Scientist: The target is the archaeal DNA/RNA-binding protein Alba: MAEESQVMIGKKPVMNYVVACLTAFNSGAKRVVVKARGRSISRAVDVVELLRRAFLKDLNIEKIEIGTQEMSSPDRPKTNVSTIEISLTKKE

The starting nanobody, numbered sequentially along its chain, is: QVQLQESGGGLVQAGGSLRLSCAASGTTVDDNLFGWYRQAPGKEREFVATIFGDVLPFYADSVKGRFTISRDNAKNTVYLQMNSLKPEDTAVYYCAVILKDDADVMYWGQGTQVTVSS

Co-folded model of the target and the binder:
């Protein structure tokens, strides 16, 4: 029984991630953290706004954190990828 | 052009059952998020149930265990089986779709009235 659940936004339709968030809350999670990198960042915002607009009107956006993830490999230059983490809670 | 047509509403006594249908054209029921919403007099429209791809259906807490959403891909139709109906289920029921490629737009049907008498 997790107090926090994480949803990593990838290439699947936005709806898959919306349903994942709903399922997490209905399974008892107190917080759902929507995470995304690079091109998926706009999709993460789409997921959160759709979740609030269509399903959970009183959803609380507790925190939005942006950052950078550095990626490197032996034969290639370092790359930096923008990140976002959106922390969601339901109001009591 | 996306069009949604609900049917199956009516008057039913408490404890009874109804099955709503939503026939879709201009989009497919197996590729997009279809759902049911309802609006009782004087209240805001509220979420009831949704179905998307191969993902398990999701329900509002108020209808869990009583309502079942399903789809028939060959008929391009989404259904809402409503069992153990209560007077508080009385509302206009709307079918809606959110397209996987444009989640900012919801398409709505015309609605079908469900009235549950005690």
């Amino acid at each position: 029984m997790a107090e926090e659940s994480q949803v990593m936004i990838g290439k699947k339709p936005v709806m898959n991630y919306v349903v994942a968030c709903l399922t997490a809350f209905n399974s008892g999670a107190k917080r759902v953290v929507v995470k995304a990198r690079g091109r998926s960042i706009s999709r993460a915002v789409d997921v959160v706004e759709l979740l609030r607009r269509a399903f959970l009107k009183d959803l609380n956006i507790e925190k939005i954190e942006i950052g950078t993830q550095e990626m490197s490999s032996p034969d290639r230059p370092k790359t930096n990828v923008s990140t976002i983490e959106i922390s969601l809670t339901k109001k009591e | 052009q996306v069009q949604l047509q609900e049917s199956g509403g009516g008057l039913v006594q408490a404890g009874g059952s109804l099955r709503l249908s939503c026939a879709a054209s201009g989009t497919t029921v197996d590729d997009n998020l279809f759902g049911w919403y309802r609006q009782a007099p004087g209240k805001e429209r509220e979420f009831v149930a949704t179905i998307f791809g191969d993902v398990l259906p999701f329900y509002a807490d108020s209808v869990k265990g009583r309502f079942t959403i399903s789809r028939d891909n060959a008929k391009n139709t989404v259904y809402l089986q409503m069992n153990s109906l209560k007077p508080e289920d009385t509302a206009v029921y709307y079918c809606a779709v959110i397209l996987k490629d444009d989640a900012d737009v919801m398409y709505w049907g015309q609605g079908t009235q469900v009235t549950v008498s005690s």

All structures and binding effects here are computed, not measured.

Scientist: What does F52I+F58L do to the starting design?

Colleague: Predicted affinity is far lower. In CDR2, F52 lies against the target's P13, M15 and N16, and F58 against its L22 and N26. The mutant has no reliable docking position. Smaller aliphatic side chains may cover this surface less well than rings, so the starting design stays as the reference.

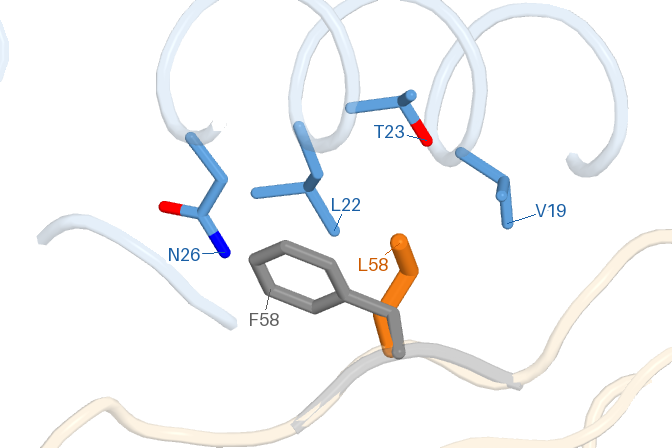
F58L overlaid on the earlier pose near target V19, L22, T23 and N26, with the old side chain gray, the new orange and the target blue. Here and below, any dashes link polar atoms that lie close in one sampled model; the text goes by what most predictions agree on, which may be fewer bonds.

Scientist: And I98K+K100S, in CDR3?

Colleague: That is predicted to diminish binding sharply, and the placement becomes uncertain. In the reference, I98 meets the target's M15 and L50, and K100 its P13. A charge probably suits that greasy patch poorly, and serine has little reach, but the two effects can't be separated.

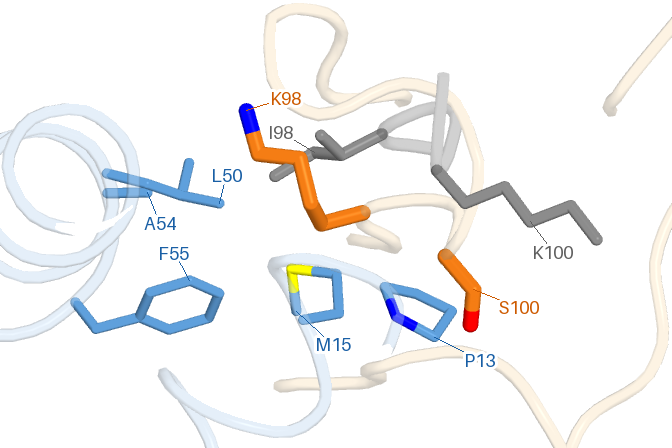
I98K+K100S with target P13, M15, L50, A54 and F55.

Scientist: What about F52S+F58L?

Colleague: Predicted binding is greatly reduced, again without a dependable pose. Serine offers even less surface to the target's P13 and M15 than isoleucine. Both CDR2 mutants contain F58L, though, so that replacement alone could account for both results.

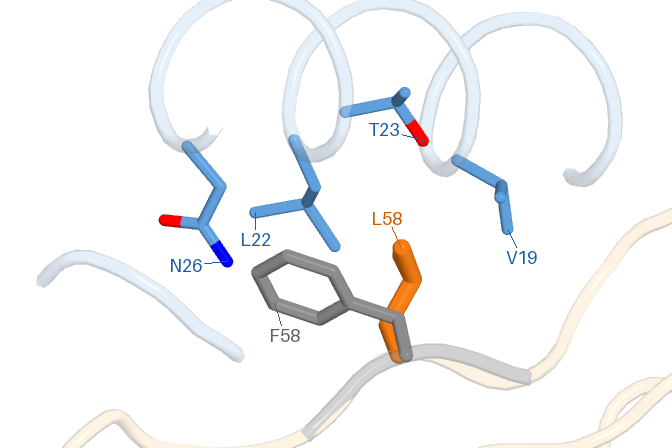
F58L laid onto the earlier pose beside target V19, L22, T23 and N26.

Scientist: How does D101E+A103S fare?

Colleague: Predicted affinity is higher, and this becomes the reference. Neither acid at CDR3 position 101 has a lasting target contact. A103's backbone hydrogen bond to target R53 gives way to S103 grazing V14, L50 and R53. Elsewhere, F52 gains target V19 and F58 gains target L56, although the binder's K64 nears the like-charged target K90. Better seating of CDR2 may explain the gain.

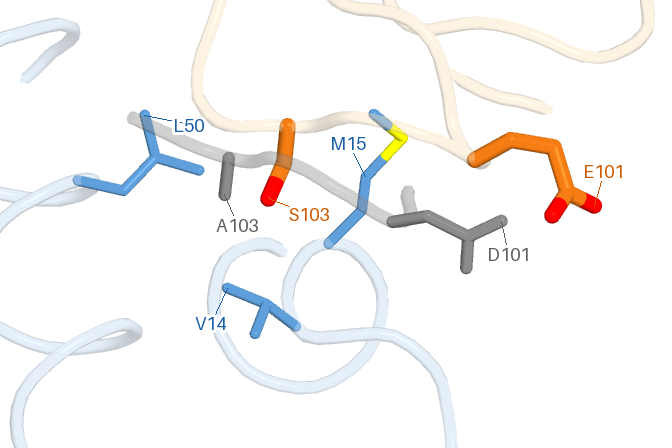
D101E+A103S with target V14, M15 and L50.

Scientist: What happens with L33F+L99F?

Colleague: Predicted binding is reduced. In CDR1, L33 touches the target's M15 and F55, whereas F33 touches M15 and V19. Position 99 loses its faint contact with M15. The binder's F52 also leaves M15 and V19, and its K100 leaves P13, suggesting that the added bulk unsettles neighboring side chains.

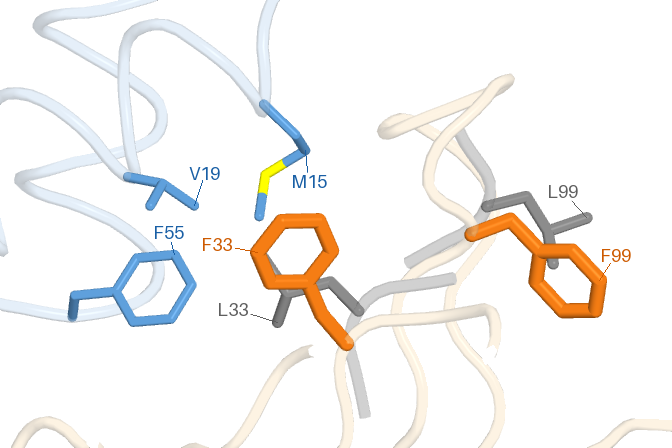
L33F+L99F with target M15, V19 and F55.

Scientist: And V55I+D104W?

Colleague: The pair is predicted to diminish binding. The binder's I55 keeps target V19 and adds N16. Where D104 only skims target R53, W104 hydrogen-bonds to it through the backbone and lies against V14, D46 and L50. But the binder shifts, separating F52 from target V19 and F58 from target L56. Those losses may outweigh the new contacts, even with K64 now clear of target K90.

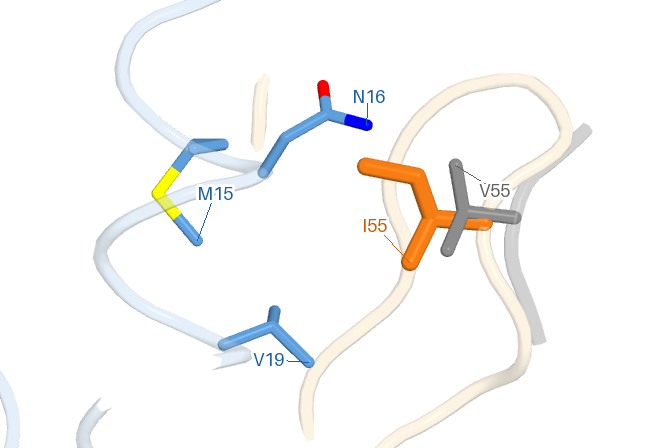
V55I near target M15, N16 and V19, with the old binder laid onto the new pose.

Scientist: What does K100Y do by itself?

Colleague: It is predicted to boost binding, and joins the reference. Lysine reaches only the target's P13, while tyrosine spans P13, M15 and N16 and hydrogen-bonds to N16. A ring with a polar tip seems well matched to that mixed surface. The binder's L56 also settles against target V19 and L22, while F52 gives up M15 and V55 gives up V19.

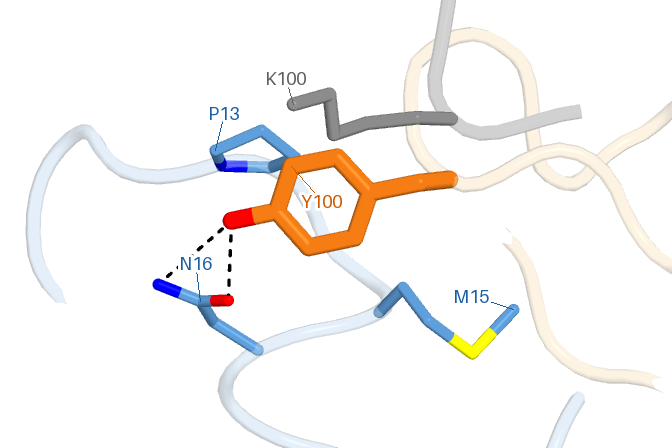
K100Y with target P13, M15 and N16.

Scientist: How about I98L+Y100D?

Colleague: Predicted affinity falls steeply, and no pose can be trusted. The reference's I98 sits against target M15 and F55, and leucine branches differently. Aspartate replaces the ring covering target P13, M15 and N16 with a short, charged group. Either change could spoil the fit.

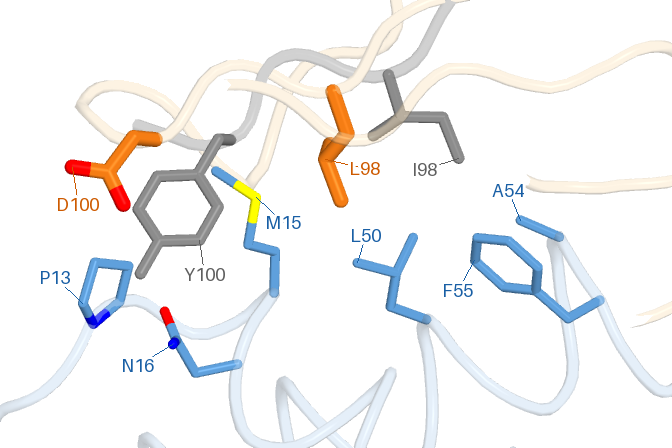
I98L+Y100D with target P13, M15, N16, L50, A54 and F55.

Scientist: What comes of L33P+E101Q?

Colleague: Predicted binding is much reduced. L33 now reaches target M15, V19 and F55, but proline retains only M15, and the binder's I98 loses M15. Position 101 brushes target P13 either way. Proline restricts the backbone and cannot donate its usual hydrogen bond, so it may distort the end of CDR1, though the lost charge could also matter.

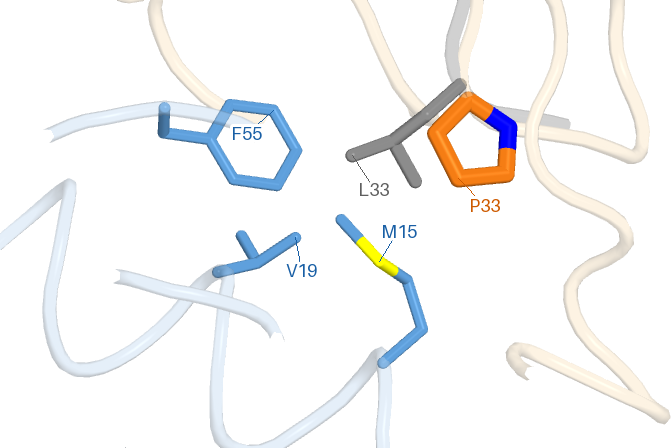
L33P with target M15, V19 and F55.

Scientist: And P57R, in CDR2?

Colleague: Predicted affinity is lower. The backbone hydrogen bond to target N26 survives, but the neighbors rearrange. The binder's F58 trades target L22 and L56 for F55 and K90, while L33 loses F55 and I98 gains L50. Arginine adds no contact of its own and appears to disturb the seating of F58.

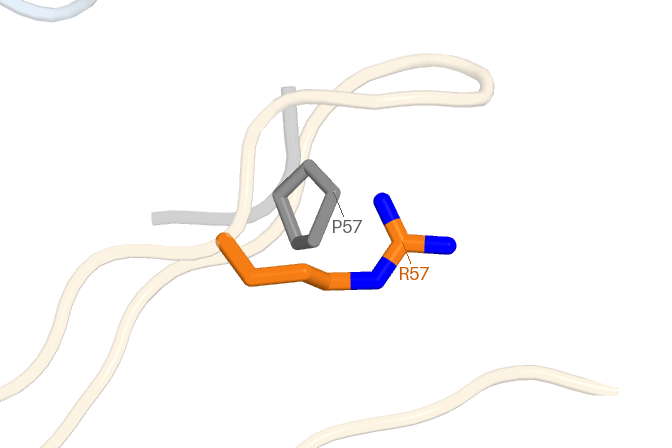
P57R, with no target residue close enough to be drawn.

Scientist: What does Y100F+S103D give?

Colleague: A large drop in predicted affinity. Without the hydroxyl, F100 loses the hydrogen bond to target N16 and touches only P13. D103 presses on target V14 and M15, which serine merely grazes, and the binder's L56 loses V19. Both the missing hydroxyl and a charge against nonpolar residues are plausible costs.

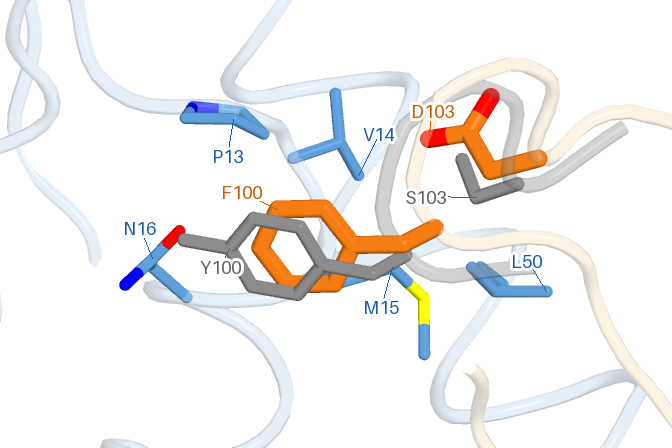
Y100F+S103D with target P13, V14, M15, N16 and L50.

Scientist: How does I98L+E101W compare?

Colleague: Predicted binding is severely reduced, with no convincing placement. E101 has only a glancing contact with target P13, and tryptophan may be too large there. This is also another poor result containing I98L, hinting that isoleucine's shape matters against target M15 and F55, although I98L never appears alone.

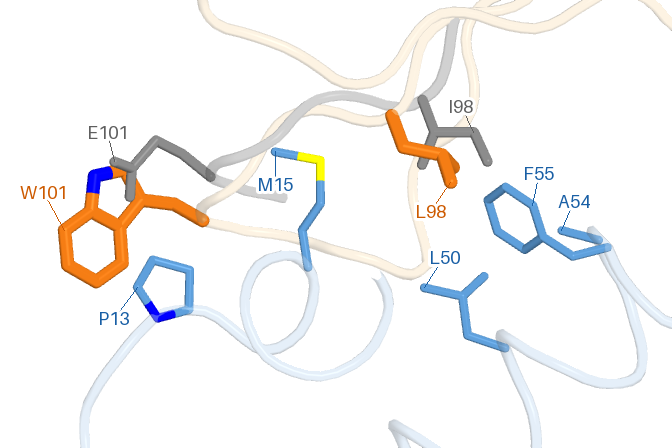
I98L+E101W with target P13, M15, L50, A54 and F55.

Scientist: What about L56M+Y100A?

Colleague: That is predicted to diminish binding greatly. The binder's M56 holds neither target V19 nor L22, and A100 leaves M15 and N16, keeping just a trace of P13. P57's hydrogen bond to target N26 goes too. F52 regains target M15, V55 regains V19, and K64 moves away from K90, but evidently that doesn't compensate.

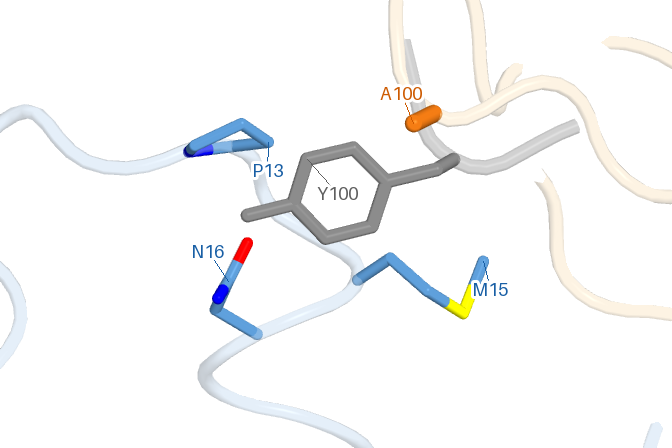
Y100A with target P13, M15 and N16.

Scientist: And D30N+V105K?

Colleague: Predicted binding is improved, so both replacements enter the reference. Neither position, in CDR1 and CDR3 respectively, touches the target consistently before or after, so contacts don't explain it. The binder does become less negative, which might alter how its loops sit.

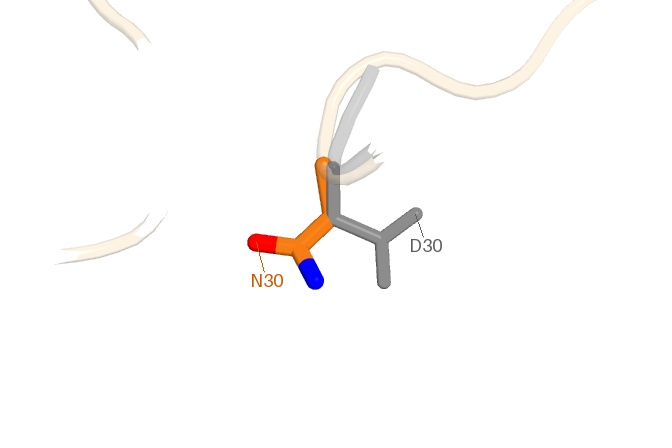
D30N, with no target residue near enough to be shown.

Scientist: What happens with Y100W+S103T?

Colleague: Predicted affinity is lower. W100 keeps the target's P13, M15 and N16, including the hydrogen bond, and adds V19. T103 rests against target M15 and L50, where serine only brushes past. The contacts offer no clear explanation, although two larger side chains might crowd M15.

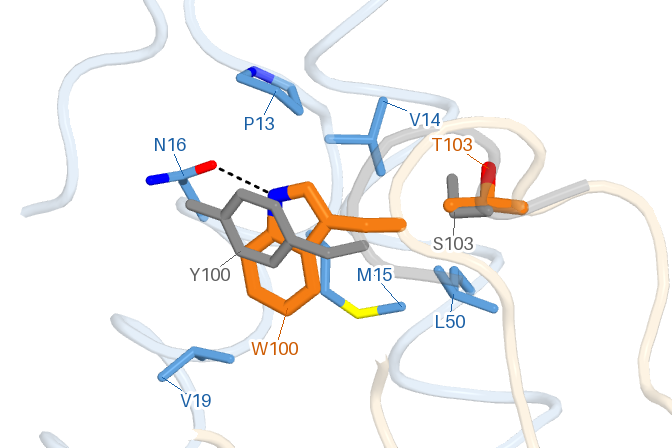
Y100W+S103T with target P13, V14, M15, N16, V19 and L50.

Scientist: And L33A+P57A?

Colleague: The pair is predicted to boost binding, and becomes the reference. A33 keeps target M15 but gives up V19 and F55, while A57 preserves the backbone hydrogen bond to target N26. Lost contacts don't account for a gain, but alanines may let the loops settle more easily. P33 also touches only M15, so that mutant's trouble probably lies beyond the shorter reach.

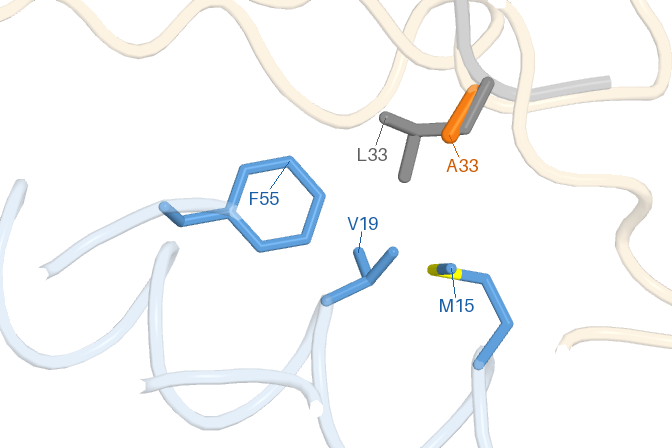
L33A with target M15, V19 and F55.

Scientist: Which design is best overall?

Colleague: This one, carrying D30N+L33A+P57A+K100Y+D101E+A103S+V105K. Its predicted affinity is far higher than the starting design's, and its interface is modelled with confidence.

Its sequence is: QVQLQESGGGLVQAGGSLRLSCAASGTTVNDNAFGWYRQAPGKEREFVATIFGDVLAFYADSVKGRFTISRDNAKNTVYLQMNSLKPEDTAVYYCAVILYEDSDKMYWGQGTQVTVSS

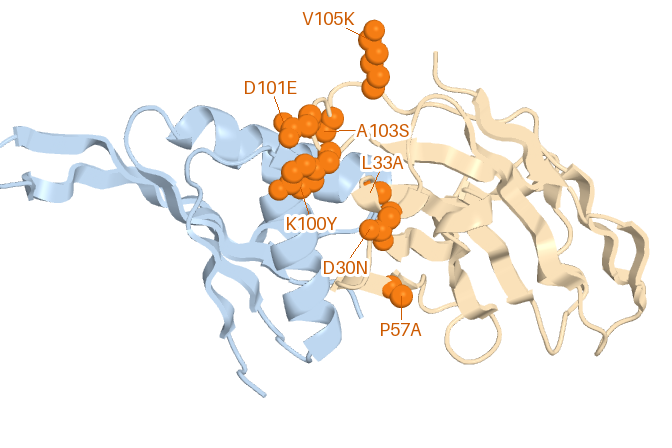
The final complex, with the target pale blue, the binder pale orange and side chains that differ from the start as orange spheres.

Scientist: So what does Alba want from a binder?

Colleague: The predictions favor close hydrophobic cover of its helical face. The binder's I98 meets target M15, L50 and F55, while F52, L56 and F58 together cover V19 and L22. In the framework, F47 and T50 flank target F55, Y37 hydrogen-bonds to the backbone of target A54, and E44 forms a salt bridge with target K57, though no mutant tests these.

Tyrosine at binder position 100, across target P13, M15 and N16, is the one gain traced to a single replacement. Its hydrogen bond is not evident in the final model, so its coverage may matter as much. Small residues fit at binder positions 33, 57 and 103, with 57 reaching target N26 through its backbone.

The predictions disfavor arginine at 57 and, judging from paired replacements, shrinking the CDR2 rings, replacing I98 or Y100, proline at 33, and extra bulk at 33, 103 or 104. Added contacts seem useful only when the existing hydrophobic fit is preserved.